# Editing a nanobody against a PqqD family protein

The target was a PqqD family protein from Microbacterium, possibly a single domain of it. The site combined a strand and its flanking loops with a neighbouring helical surface.

Target sequence: MSIGVAPSVGVEIADDAVYAAALPDGPIIVLRDSAQLIWQEAVGRERDQAIAAIAGLTGEAEGAISGPFHAFVDELVALGLLRED

Starting nanobody: QVQLVESGGGLVQAGGSLRLSCAASGRTSSINAMGWFRQAPGKEREFVAAIRWSDGSTYYADSVKGRFTISRDNAKNTVYLQMNSLKPEDTAVYYCAAAVILPSGRYEITIEYWGQGTQVTVSS

Backbone model:
């Protein structure tokens, strides 16, 4: 299953943040720091592939990344910002 | 999961006062801070005031110190912005915001929720 942006979600990627909202009436969610990194590496990938990509970029072990990664994706799916196909 | 509804905006003469309210609903137990930002036409959104949920600490932009007071209702998930000595320069859409920090082992994931805003217009 690949992670994607959910339907009717607006996304703007800036230098220091990702801005996302379920249109037209959703609150604006601002993702900074590690949340920004996880979003940018997750969209378009399966969870295991995204974890490996983040590990490659940061030099951290996959085992240290997987917990935070899964919690992040689970929350954003529950909020209707991401989906998995 | 967190919804924010602002109220209390309107038209007021310079030197007047307004009180804004922001009611949070949904999964509010995760809120770590709430605050106010504003955006005038053609300008970037700017910080106005915030209150930390854990200890009630307050923070203000220099441009509003001494004139605006942020407060929290102890029994409700509601914050207020008391705006005194209003100036035409305070004219803006005022947005309520809430920050949720999701601990994730050694990483923190920050999700910020924003309201849709309430118009404040200060006439000379």
């Amino acid at each position: 299953m690949s992670i994607g942006v959910a339907p009717s979600v607006g996304v703007e990627i800036a230098d220091d943040a990702v801005y996302a909202a379920a249109l037209p009436d959703g609150p604006i969610i601002v993702l900074r720091d590690s949340a920004q990194l996880i979003w940018q590496e997750a969209v378009g990938r399966e969870r295991d592939q995204a974890i490996a990509a983040i590990a490659g970029l940061t030099g951290e072990a996959e085992g240290a990344i997987s917990g935070p990664f899964h919690a992040f994706v689970d929350e954003l799916v529950a909020l209707g910002l991401l989906r998995e196909d | 999961q967190v919804q924010l509804v602002e109220s209390g905006g309107g038209l007021v003469q310079a030197g007047g006062s307004l009180r804004l309210s922001c009611a949070a609903s949904g999964r509010t137990s995760s809120i770590n801070a709430m605050g106010w930002f504003r955006q005038a036409p053609g300008k970037e959104r700017e910080f106005v005031a915030a209150i930390r949920w854990s200890d009630g600490s307050t923070y203000y932009a220099d441009s509003v110190k001494g004139r605006f007071t942020i407060s929290r209702d102890n029994a409700k998930n509601t914050v207020y912005l008391q705006m005194n000595s209003l100036k035409p320069e305070d004219t803006a859409v005022y947005y309520c915001a809430a920050a949720v920090i999701l601990p994730s082992g050694r990483y923190e994931i920050t999700i910020e929720y924003w309201g849709q805003g309430t118009q404040v217009t200060v006439s000379s």

Nanobody residues are numbered sequentially, without an antibody numbering scheme. All structures and binding effects here were predicted by computer, and none was measured in an experiment.

The starting binder reached the target mainly through its CDR3 loop. Each candidate was made from the best design so far, called the template, and compared with it.

## CDR3 along the helices and strand

N32S/Y107K/E108P was likely a large setback. In the template, binder Tyr107 hydrogen-bonded to target Glu60 and packed against it and Pro68, while binder Glu108 made a backbone hydrogen bond with target Ser34. Binder Asn32, in CDR1, had no stable contact. Lysine gave up the aromatic ring and proline restricted the backbone, but the candidate could not be placed reliably, so the cause stayed open.

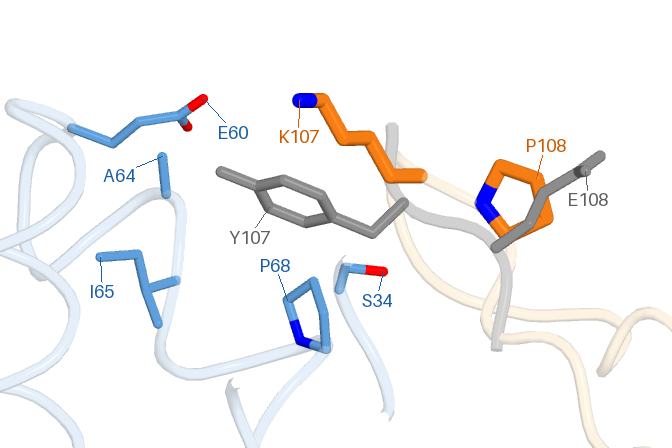
Y107K/E108P near target Ser34, Glu60 and Pro68, with old side chains in gray, new ones in orange and target residues in blue. The close-ups each come from a single predicted structure, whose polar contacts are dashed; the description keeps to bonds found in a majority of the models.

With I109L/I111W, the complex was predicted to form far less readily. Binder Ile109 had rested on target Phe72, and binder Ile111 on target Ile29. Both replacements were hydrophobic too, so shape may have mattered, particularly the bulk of tryptophan. No dependable pose emerged to confirm that.

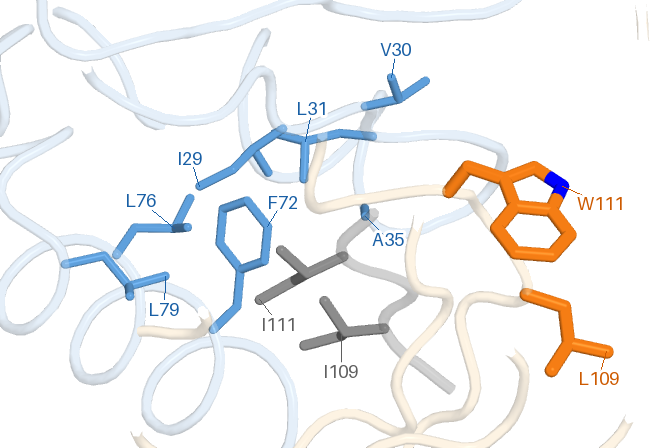
I109L/I111W laid onto the template's pose, near target Ile29, Leu31 and Phe72.

R106M/I109V/I111L compromised the predicted affinity. Methionine could not keep the salt bridge from binder Arg106 to target Glu60, while valine shortened one isoleucine and leucine moved the branch point of the other. With the pose uncertain, lost charge and altered packing could not be told apart.

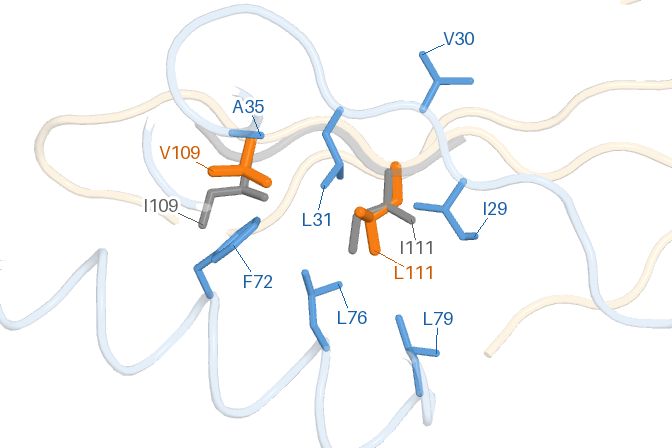
I109V/I111L near target Ile29, Ala35 and Phe72.

S104P/R106N/Y107T was predicted to bind more loosely than the template. Binder Ser104 had sat against target Pro68, and Arg106 and Tyr107 had both reached target Glu60. The placement was again unresolved, but the shorter asparagine and threonine may have fallen short of that acid, and proline may have bent the loop.

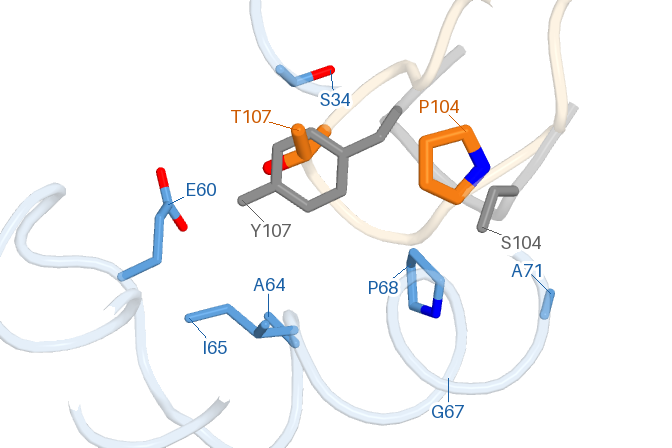
S104P/Y107T near target Glu60 and Pro68.

Y107L/E108Y/Y113L impaired the modelled binding. Leucine had no hydroxyl to replace the bond from binder Tyr107 to target Glu60, and position 108 traded an acid for a ring. Binder Tyr113, which had covered target Pro27, Ile29 and Leu79, became smaller. The model offered no trustworthy new contacts to distinguish these effects.

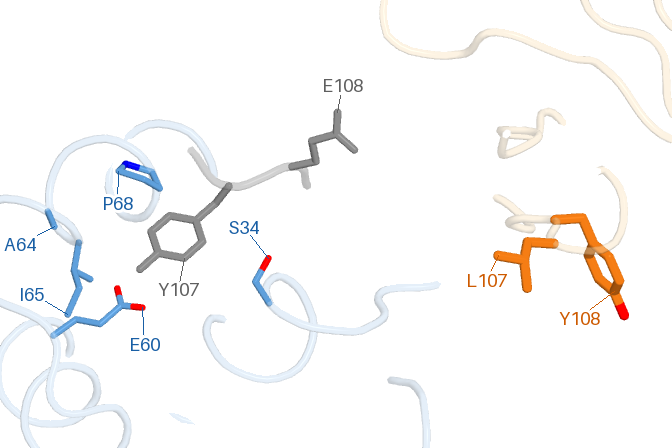
Y107L/E108Y laid onto the template's pose, near target Ser34, Glu60 and Pro68.

L102E/R106I/Y107W was likely a setback. Binder Leu102 had packed against target Glu75, so glutamate there risked repulsion. The other edits removed the positive charge and the hydroxyl that had engaged target Glu60. Either could explain why the binder found no clear position.

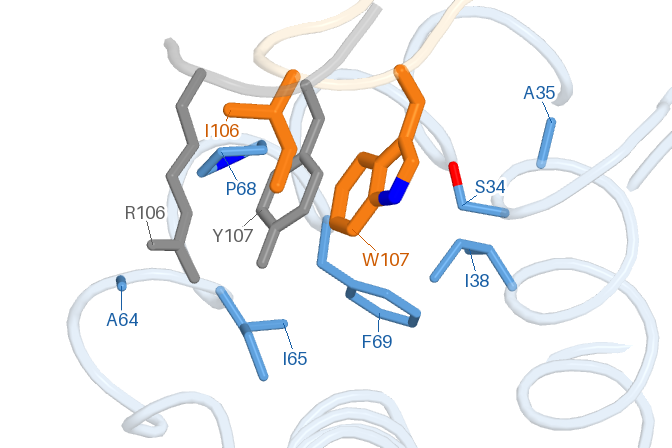
R106I/Y107W near target Ser34, Ile38 and Pro68.

The complex was expected to form less readily after L102V/S104Y/I109L. These edits shortened the binder side chain on target Glu75, put a large ring where serine had met Pro68, and reshaped the contact with Phe72. A poorer fit against the helix was plausible, though the pose was too uncertain to show it.

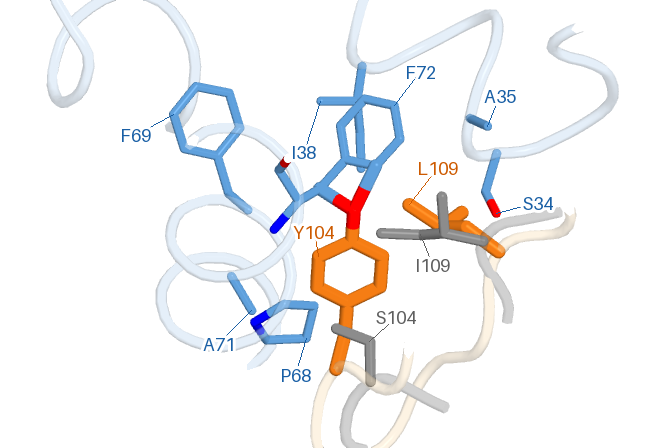
S104Y/I109L near target Pro68, Ala71 and Phe72.

Introducing L102F/S104K/T110D lowered the modelled affinity. Binder positions 102 and 104 both grew beside the target helix. Binder Thr110, which had only grazed target Val30, Leu31 and Ala35, became an acid next to those nonpolar residues. Crowding or a poorly solvated charge may have contributed, but no reliable complex was obtained.

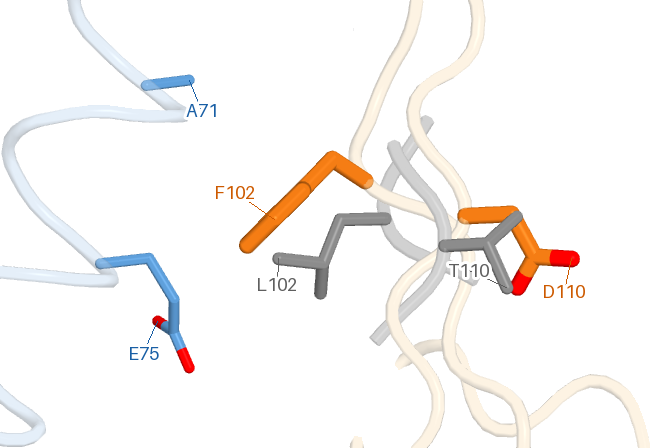
L102F/T110D near target Ala71 and Glu75.

## The patch around target Pro27 and Leu79

E108Q/Y113F was expected to bind about as tightly as the template. Binder Gln108 did not keep the backbone bond with target Ser34, and Phe113 held on to target Ile29 and Leu79 but left Pro27. Elsewhere, binder Arg27 gained packing on target Ala78 and Leu102 on Phe72, while Ile111 lost Ile29. Neither the acid nor the hydroxyl appeared essential, and the template stayed unchanged.

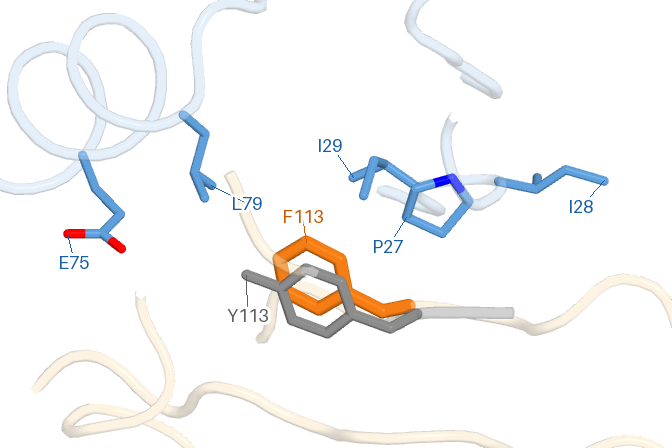
Y113F near target Pro27, Ile29 and Leu79.

S104R/I111L/Y113H weakened the computed binding. A long arginine replaced the binder serine on target Pro68, leucine altered the contact with Ile29, and a more polar histidine took over from tyrosine on the nonpolar patch. Any of these could have disturbed packing, and the ill-defined pose singled out none.

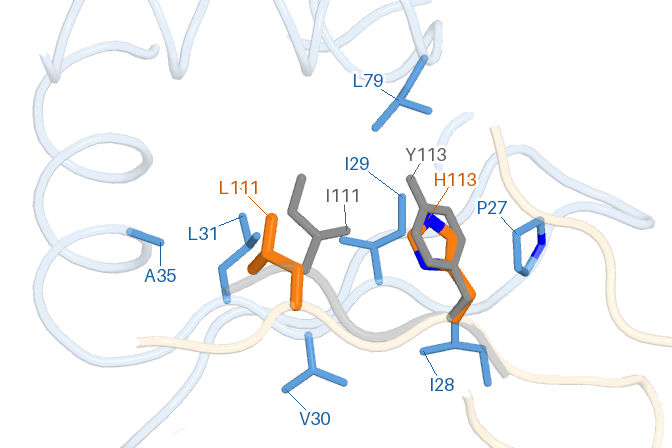
I111L/Y113H laid onto the template's pose, near target Pro27, Ile29 and Leu79.

N32D/E108P/Y113L was likely a large improvement, and it became the template. Binder Asp32 and Pro108 made no stable contacts, so the bond with target Ser34 was gone. Leu113 kept target Pro27 and Ile29 but released Leu79. The binder's framework now joined in, with Val2 packing on target Pro27 and Leu79, and Leu4 on Pro27. Meanwhile, binder Tyr107 lost target Pro68 and Ile111 lost Ile29.

The smaller leucine may have made room for the framework, and proline may have stiffened CDR3. However, both edits had appeared in candidates predicted to be weaker, so any benefit seemed to depend on the accompanying residues.

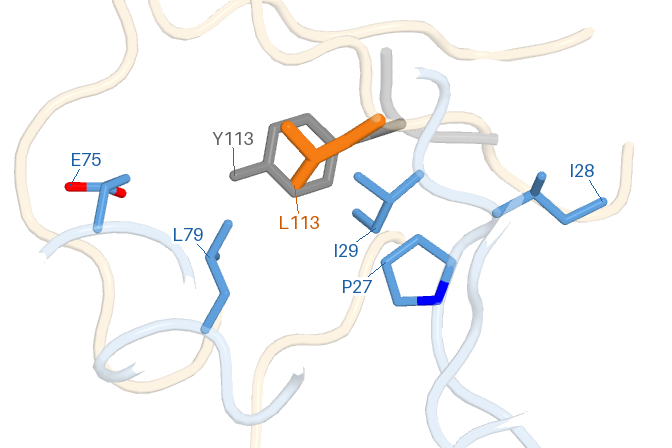
Y113L near target Pro27, Ile29 and Leu79.

## The helix face, strand edge and rim

With R52S/L102I, the complex was predicted to form more readily, and both edits were carried forward. Binder position 52, in CDR2, had no lasting contact as either residue. Leu102 had by now packed on target Ala71, Phe72 and Glu75, and isoleucine kept only the two nonpolar partners. Its branching may have suited them better, although the contacts did not explain the gain, especially as binder Arg106 lost its salt bridge with target Glu60.

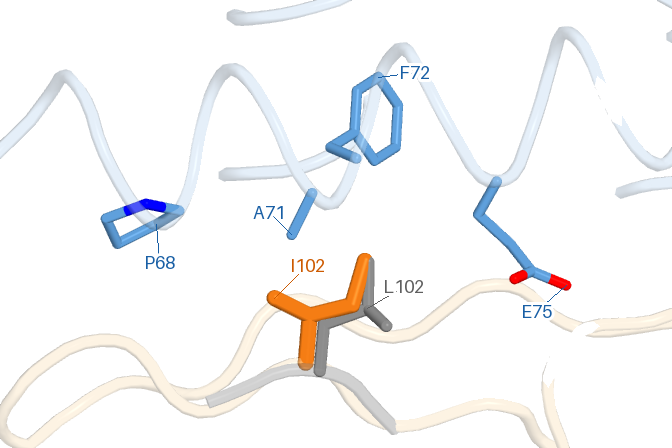
L102I near target Ala71, Phe72 and Glu75.

R27Y/P103R/E112D reduced the predicted affinity. Binder Arg27 had brushed target Ala78 and Leu79, and Pro103 had brushed Pro68, while neither replacement held a contact. Binder Glu112 had paired backbone to backbone with target Val30, packed on Val30 and Arg32, and formed a salt bridge with Arg32. Aspartate kept only the backbone bond, which suggested that the same charge on a side chain one carbon shorter lacked the reach.

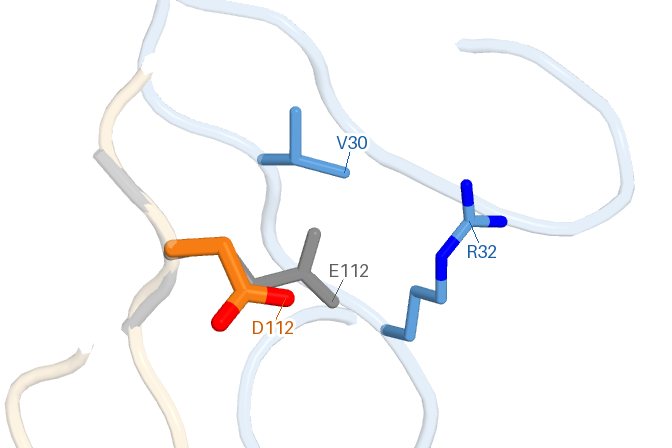
E112D near target Val30 and Arg32.

I102E/L113S was predicted to bind far more loosely than the template. Binder Ile102 had covered target Ala71 and Phe72, and Leu113 had covered Pro27 and Ile29. Making both polar presumably stripped away hydrophobic packing in two places and brought an acid near target Glu75. The candidate had no convincing pose.

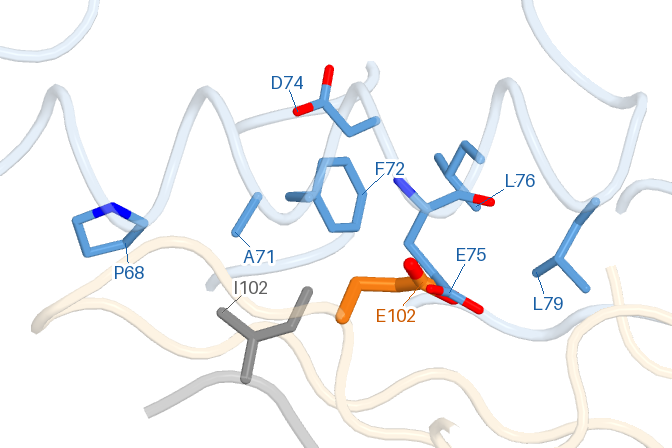
I102E/L113S, showing I102E laid onto the template's pose near target Ala71, Phe72 and Glu75.

T110Y/E112W was expected to impair binding severely. Binder Thr110 had lain lightly against target Val30, Leu31 and Ala35, where a ring may not have fitted. Tryptophan could not replace the salt bridge from binder Glu112 to target Arg32. The complex was unresolved, but the added bulk may also have disrupted backbone pairing along the strand.

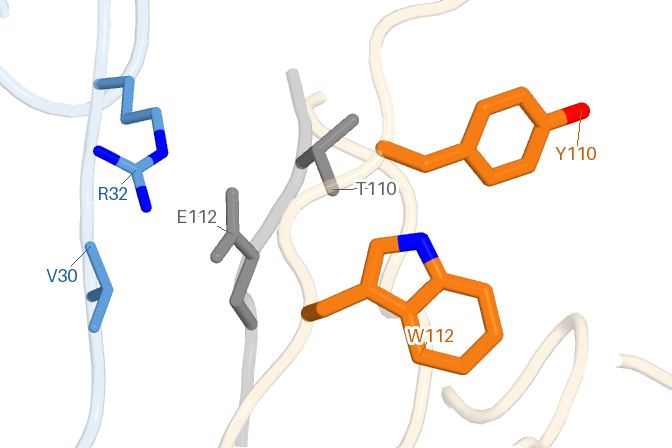
T110Y/E112W laid onto the template's pose, near target Val30 and Arg32.

R27S/S52R/Y107D was likely an improvement, and it became the template. Binder Ser27 skimmed target Ala78 and Leu79 as arginine had, and the restored Arg52 still had no stable partner. Tyr107 had dwindled to a faint contact with target Ser34, and aspartate made no steady contact at all. These contacts left the gain unexplained, but suggested that the tyrosine had become dispensable in this template.

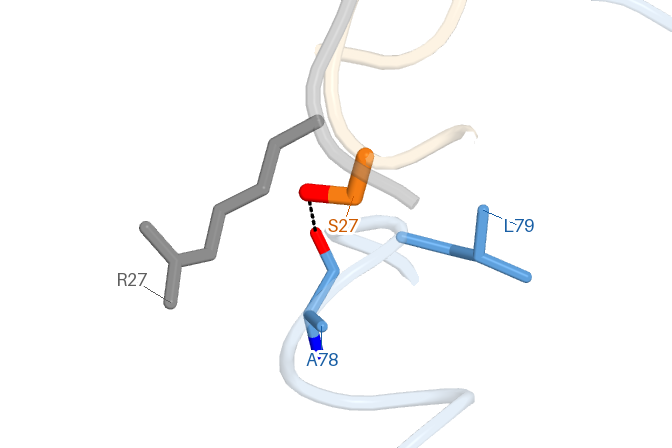
R27S near target Ala78 and Leu79.

## What the target wanted

That last candidate was the best overall, predicted to bind far better than the start and with a confidently modelled interface. It carried R27S/N32D/L102I/Y107D/E108P/Y113L.

Final nanobody: QVQLVESGGGLVQAGGSLRLSCAASGSTSSIDAMGWFRQAPGKEREFVAAIRWSDGSTYYADSVKGRFTISRDNAKNTVYLQMNSLKPEDTAVYYCAAAVIIPSGRDPITIELWGQGTQVTVSS

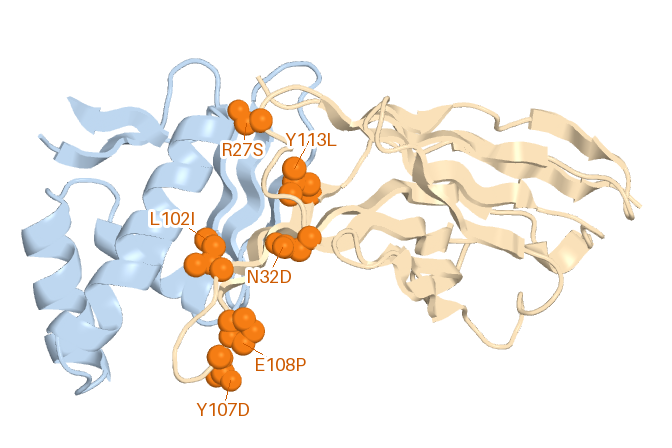
The final complex, with the target in pale blue, the binder in pale orange and side chains that differ from the start as orange spheres.

Most edits came in groups, so individual preferences remained inferences. Along the helices, the predictions favored branched hydrophobic side chains. Binder Ile109 packed on target Ala35, Ile38, Pro68 and Phe72, and binder Ile111 on Leu31, Phe72, Glu75 and Leu76. Every candidate that changed either was predicted to be weaker. Binder Ile102 covered target Ala71 and Phe72, Val100 met Glu75, and the small Ser104 sat on Pro68.

Along the strand, the predictions favored backbone pairing, from binder Glu112 to target Val30 and from Trp114 to Ile28, with Gln116 bonding to the backbone of target Gly26. They also favored a nonpolar residue at binder position 113, with leucine on target Ile29 and the framework's Val2 and Leu4 on Pro27. Two long charged side chains completed the interface: binder Glu112 paired with target Arg32, and Arg106 once again with Glu60.

The predictions disfavored combinations that put an acid at binder position 102, a polar residue at 113, or a larger side chain at 104, 110 or 111, as well as those that gave up the glutamate at 112.